# Designing a minibinder against a bacterial peptidyl-prolyl cis-trans isomerase

Target: MVSFSCQFIGTLMYRNYRFFVFLSLLFFQNLALADQTDTPLTGKEYLKQNAEREGVIVTRSGLQYEILQSGDGATPRRRDRVVAHYRGTFIDGKEFDSSFKRNKPLEFRTDQVIKGWGEALMLMKEGDKWRLHIPYKLGYGKDGYGPIPPKSVLIFEVELLEVKR

Starting binder: MSENDKVFEEIMGMLDRIREENAGKLTDEDKEFLDDMEADRKRRYEDAKKDGTPMPYALLLNEKQILKLFAERRAAAQQ

The two are predicted to dock like this:
Amino acid sequence: MVSFSCQFIGTLMYRNYRFFVFLSLLFFQNLALADQTDTPLTGKEYLKQNAEREGVIVTRSGLQYEILQSGDGATPRRRDRVVAHYRGTFIDGKEFDSSFKRNKPLEFRTDQVIKGWGEALMLMKEGDKWRLHIPYKLGYGKDGYGPIPPKSVLIFEVELLEVKR
Amino acid sequence: MSENDKVFEEIMGMLDRIREENAGKLTDEDKEFLDDMEADRKRRYEDAKKDGTPMPYALLLNEKQILKLFAERRAAAQQ
């Protein structure tokens, strides 16, 4: 009885110690990776990493997008008016604008928006929801604009609700 | 003066500068573009004022981008 209990306890502690050490190493590795991934990326580094993600499409202009939901409606032409919901964030996740906060989509012309949006909209269909990752040359450039800093990569979730002709 | 008022006045001033500094060079298409943009910004300003919300500023083109777009359209039309 005592001999069996000691042998069982010793074996369990040995197996648990090795398992615990392995889990601690995995946890430490995950913490180190999280700390490294929490370090601010440059816009260029973000886009390089994002382009390698599955489902991300990179166009000739350098626009990156991923399709979150597909519609089957019309595709906007240049100068069409569209109605869209959107949420815009910087690469650190800070939101700079959202139509959802106003519970009101925005109506605008496809040729009166930053280049990245204009390109994306003419590839989308009514009912599409995309996530855009916009290099600064397709956004507000090296100078920025208003609350948008210089050389900002802009991330938008955009839902194309309506194409008006 | 509210933040929305400052943003709106900056946008209207920008559109006025484009018209004044490029008078005689703007095509009818350029003028229509500016008129549409002005109308859109006025609507957004009035809506934001009614709703008590920040004026939408995402997607807005700046002066440099508008002039570049006009130049690109003129170059394309020459082909």

All structures and binding outcomes here were computed, and none was measured.

## 1. R41K and L61A

We began with two changes to the binder. R41 only grazed the target's Q112, while L61, in the binder's loop, rested against Q112, V113 and I114. What this variant did to predicted binding, relative to the starting design, was reduce it, so we kept the original.

K41 made no steady contact, and A61 reached only V113. The smaller side chain at 61 probably covered too little of this patch, though the two changes were not separated.

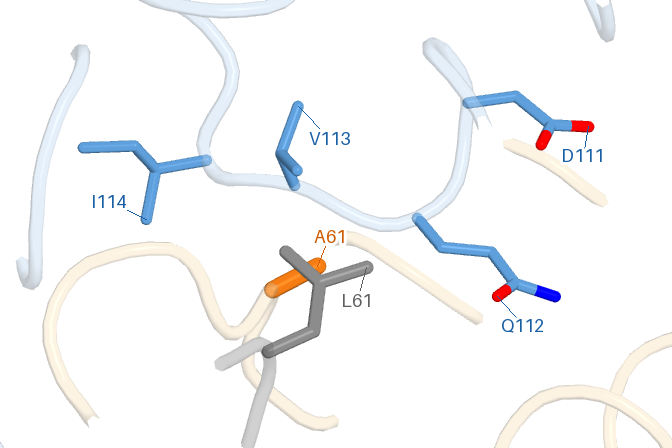
L61A beside the target's Q112, V113 and I114, with the old side chain gray, the new one orange and target residues blue. Only one of the repeated predictions is pictured each time, with dashes for its possible hydrogen bonds; a bond that most other predictions lack is treated as absent in the text.

## 2. A58W and L61E

The binder's A58 sat against the target's Y86 and D97, hydrogen-bonding to D97 through its backbone, while L61 covered Q112 through I114. Predicted binding, given these changes, dropped sharply, and the starting design remained the current lead.

The model could not place this binder reliably, so we had no new contacts to read. Tryptophan may have been too bulky, or glutamate's charge unwelcome beside valine and isoleucine.

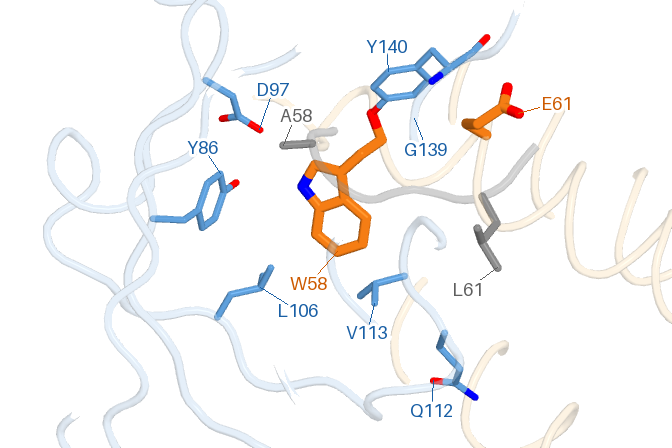
A58W and L61E with the target's Y86, D97, Q112 and V113.

## 3. L59T and Q65W

The binder's L59 nestled among the target's F108, V113, W117 and F156, with a backbone hydrogen bond to Y140. Q65, on the third helix, touched Y140 and bonded to the backbone of G139. The prediction was that these changes left the binder holding less tightly, and neither was kept.

T59 touched L106, V113 and W117 but missed both phenylalanines, and W65 lay against I114 and K115 instead. Both hydrogen bonds disappeared. A small, polar threonine plausibly underfilled the greasy pocket, although the losses at 65 may also have mattered.

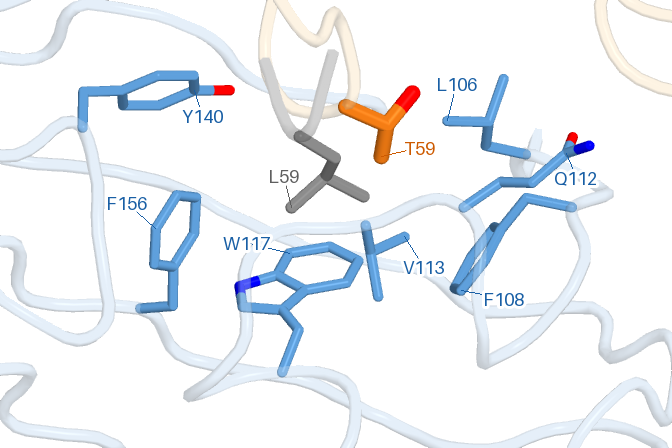
L59T among the target's L106, F108, V113, W117 and F156.

## 4. Y57G and L59F

Here L59, in that same pocket, changed together with Y57, which touched the target's P147 and hydrogen-bonded to F96 and D97. What the pair did to modelled binding was improve it, and this became the current lead.

F59 kept leucine's packing partners and added Y86, L106 and I114, with a backbone bond to I114. G57 bonded through its backbone to Y86 and D97. The aromatic ring likely filled the pocket better, and glycine may have let the loop settle, but neither could claim the gain alone.

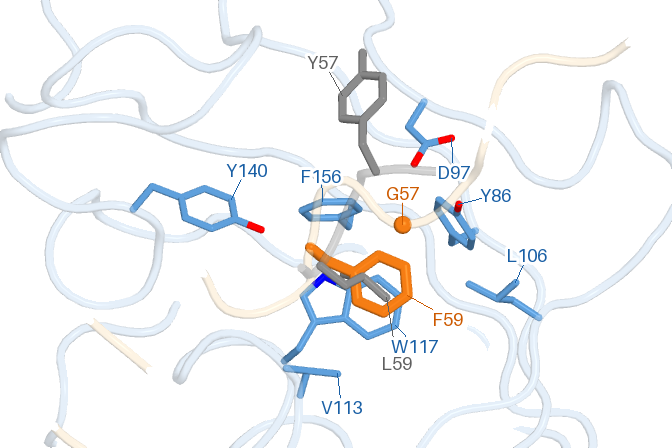
L59F and Y57G with the target's Y86, D97, V113, W117 and F156.

## 5. E46A

E46, on the binder's second helix, had no lasting contact with the target. Computed binding, given E46A, stayed about level, and the current lead stood.

Alanine made no steady contact either, suggesting that this position contributed little to the interface.

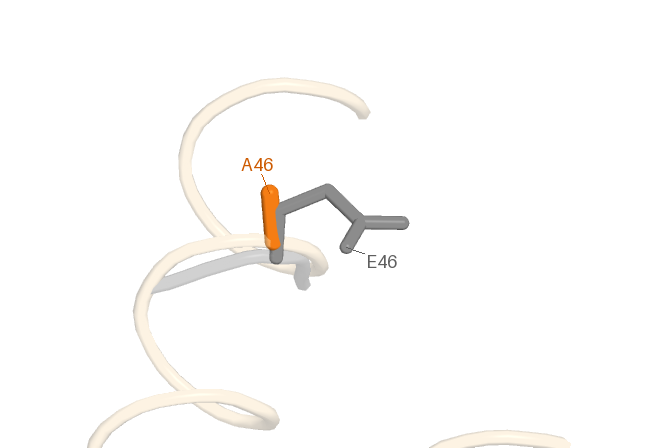
E46A, with no target residue near enough to draw.

## 6. A58M and L69M

In the current lead, A58 touched the target's F96 and D97, with backbone bonds to D97 and Y140, while L69 just brushed D111. These changes were expected to leave the binder holding about as tightly, so we did not keep them.

M69 still only brushed D111. M58 reached additionally to Y145, P147 and I148, but lost the Y140 bond, and the binder's F33 lost its bond to Q112. Perhaps gains and losses cancelled.

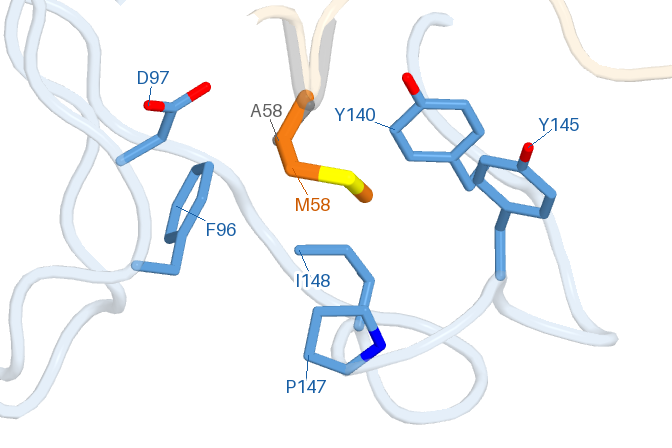
A58M near the target's F96, D97, Y145, P147 and I148.

## 7. F33Q and F59Q

Two binder phenylalanines became glutamines: F33, on the second helix against the target's D111 and Q112, and F59, in the pocket. What this did to predicted binding was reduce it greatly. The current lead stayed.

Q33 hydrogen-bonded to D111, but Q59 packed against only V113 and W117, and the binder's salt bridges from E32 to R79 and D40 to R81 vanished. A polar amide in a hydrophobic pocket was a likely cost, though losing the ring at 33 could have contributed.

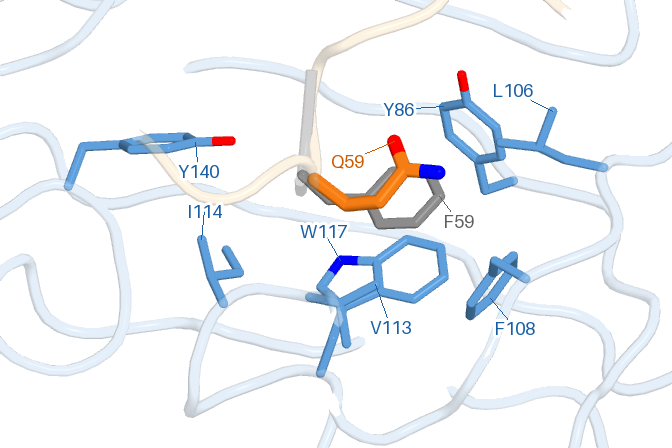
F59Q among the target's Y86, F108, V113, I114 and W117.

## 8. F33I and G57N

Next, F33, lying on the target's D111 and Q112, changed alongside G57, whose backbone bonded to Y86 and D97. Modelled binding, given this pair, fell steeply, and both were discarded.

I33 touched only Q112, N57 kept only the D97 bond, and the same two salt bridges went. That repeated loss hinted that F33 helped seat the helix, while asparagine may have disturbed the loop.

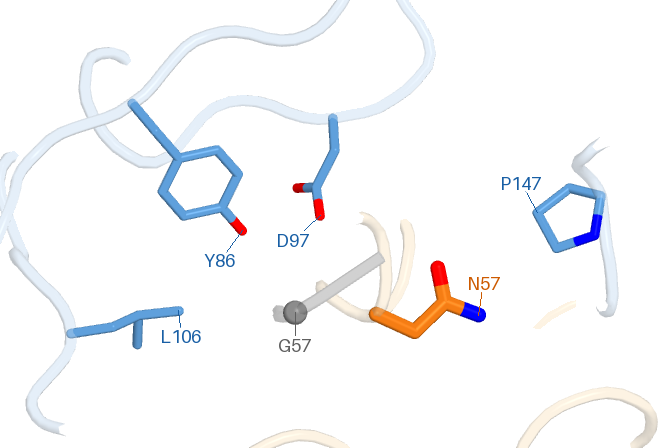
G57N beside the target's Y86, D97, L106 and P147.

## 9. L60P

The binder's L60 made a backbone hydrogen bond to the target's Y140. By the prediction, L60P left the binder holding less tightly, so leucine stayed.

P60 preserved that bond, yet G57 lost both of its own, to Y86 and D97. Proline restricts the backbone, and it probably bent the neighboring loop out of position.

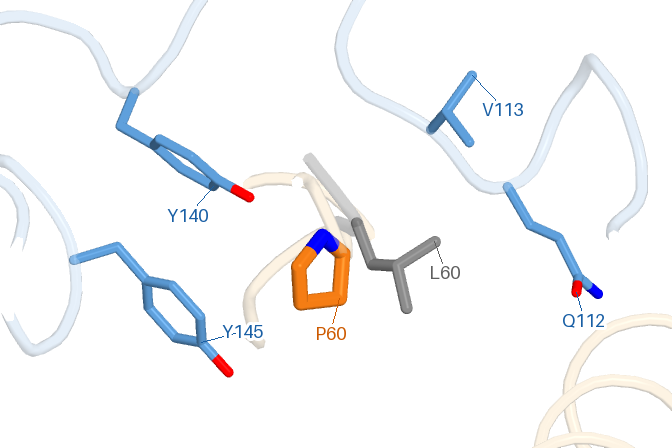
L60P near the target's Q112, V113, Y140 and Y145.

## 10. D36Y and Q65F

The binder's D36 formed salt bridges with the target's R81 and R109, and Q65 engaged G139 and Y140. What these changes did to computed binding was reduce it drastically, and the current lead held.

No dependable binding arrangement emerged. Tyrosine could not supply aspartate's charge, nor phenylalanine glutamine's side-chain hydrogen bond, so either loss might have been responsible.

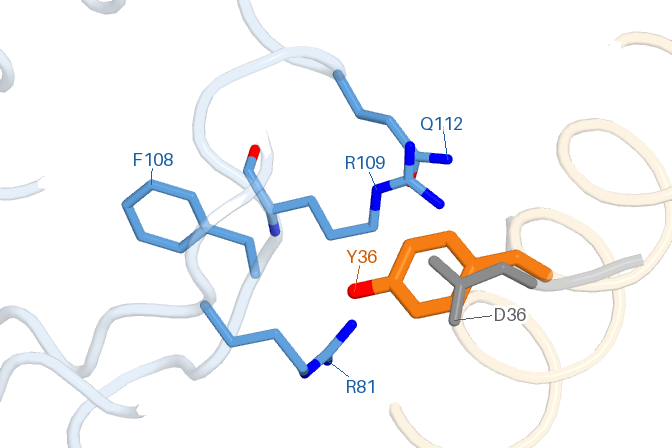
D36Y, laid onto the earlier design's pose, near the target's R81, F108, R109 and Q112.

## 11. E20K and A58H

E20, on the binder's first helix, had no steady partner, while A58 sat against the target's F96 and D97. Predicted binding, given these changes, rose, and both entered the current lead.

K20 also stayed clear of the target. H58 gave up the backbone bond to Y140 but reached P147 and added a side-chain hydrogen bond to D97. That polar partnership, unavailable to methionine, was a plausible explanation, although we could not exclude an effect of the charge reversal at 20.

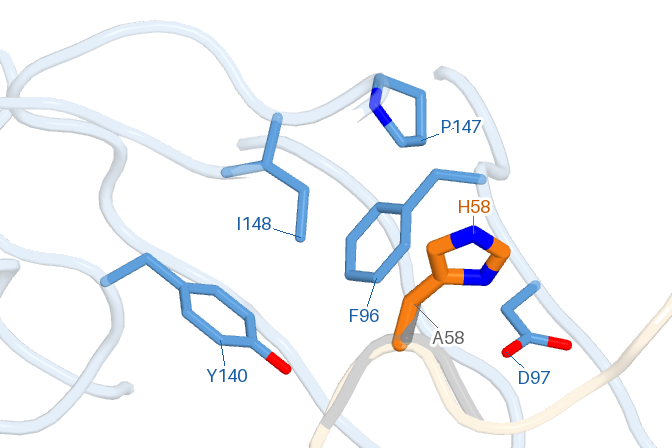
A58H beside the target's F96, D97, Y140 and P147.

## 12. R44Y

R44, on the binder's second helix, leaned on the target's L106 and hydrogen-bonded to the backbone of E107. R44Y was expected to leave the binder holding more tightly, and it became the current lead.

Y44 kept both interactions, and the neighboring R43 gained its own bond to E107's backbone. The ring perhaps offered leucine a firmer surface while its hydroxyl preserved the hydrogen bond.

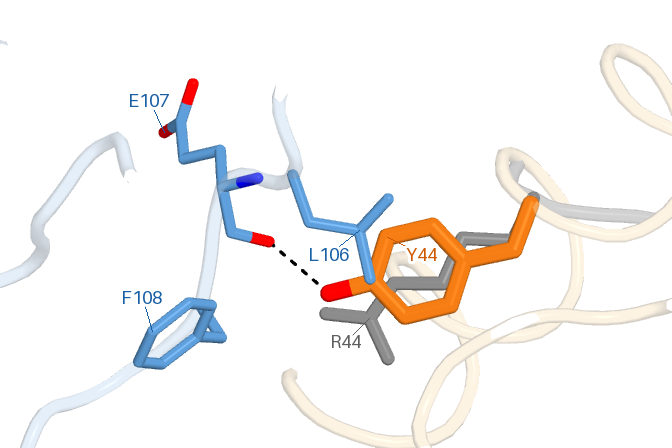
R44Y beside the target's L106, E107 and F108.

## 13. R41K and G57F

The binder's R41 now skimmed the target's Y145, and G57 still bonded to Y86 and D97. What this variant did to modelled binding was reduce it, so we set it aside.

K41 again found no steady partner. F57 traded both of glycine's bonds for one to Y140. As with asparagine, a side chain here seemed to disturb the loop, though R41K was never tested alone.

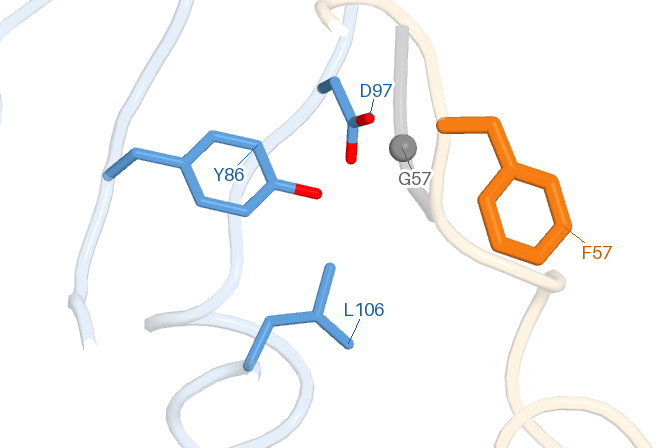
G57F near the target's Y86, D97 and L106.

## 14. D51L

D51, on the binder's second helix, made only glancing contact with the target's R102. Computed binding, given D51L, was essentially unchanged, and aspartate stayed.

L51 lay against R102 and K104. Packing on these flexible, charged side chains presumably offered little.

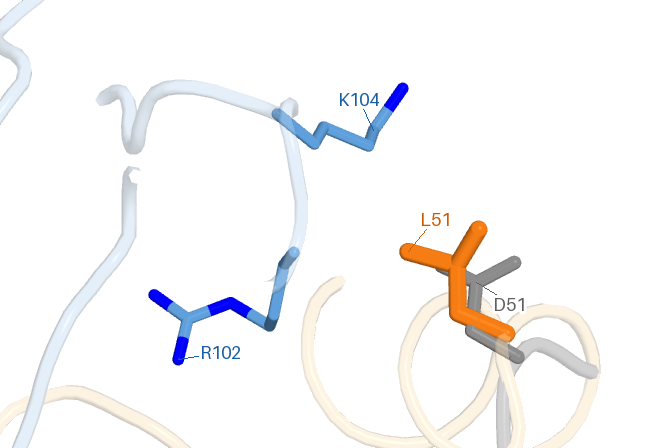
D51L beside the target's R102 and K104.

## 15. M37Y and Y44L

The binder's M37 rested on the target's Q112, while Y44 engaged L106 and E107. The prediction was that this pair left the binder holding about as tightly, and the current lead was retained.

Y37 still touched Q112 and L44 still touched L106, but positions 43 and 44 both lost their bonds to E107. New interactions, from the binder's R41 to Y145 and D51 to R102, may have compensated. Those E107 bonds were apparently not essential.

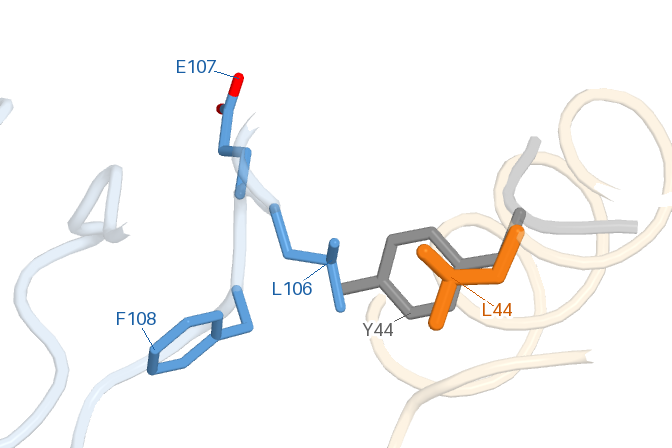
Y44L beside the target's L106, E107 and F108.

## What the predictions favored

The best binder was design 12, carrying E20K, R44Y, Y57G, A58H and L59F. Its interface was modelled with confidence, and its predicted binding was far better than at the start.

Final binder: MSENDKVFEEIMGMLDRIRKENAGKLTDEDKEFLDDMEADRKRYYEDAKKDGTPMPGHFLLNEKQILKLFAERRAAAQQ

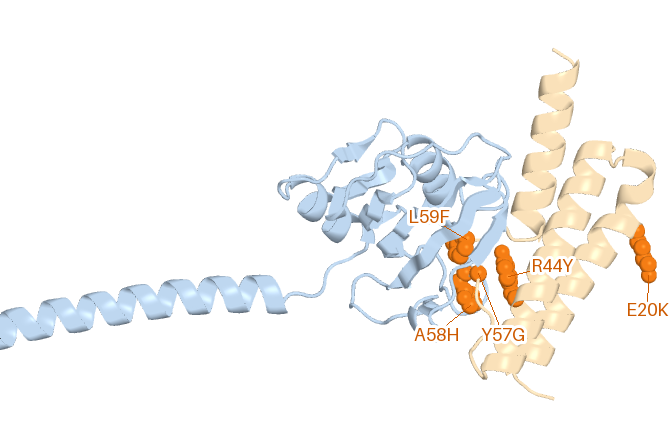
The whole final complex, with the target pale blue, the binder pale orange and side chains differing from the start as orange spheres.

The predictions favored a binder loop anchored by phenylalanine at 59, in the target's pocket of Y86, L106, F108, V113, W117 and F156. Around it they favored glycine at 57 for backbone bonding, histidine at 58 to partner D97, and leucines at 60 and 61.

On the binder's helices, they favored F33 against the target's D111 and Q112, tyrosine or possibly leucine at 44 against L106, and Q65 bonding to G139. The acidic E29, D36, D40 and D47 complemented the target's R79, R109, R81 and K104.

The changes to avoid were proline at 60 and, judging only from paired changes, polar residues at 59, side chains at 57, a small or charged residue at 61, replacement of F33, and aromatics at 36 or 65. Extra contact alone, as at 51, brought no predicted gain.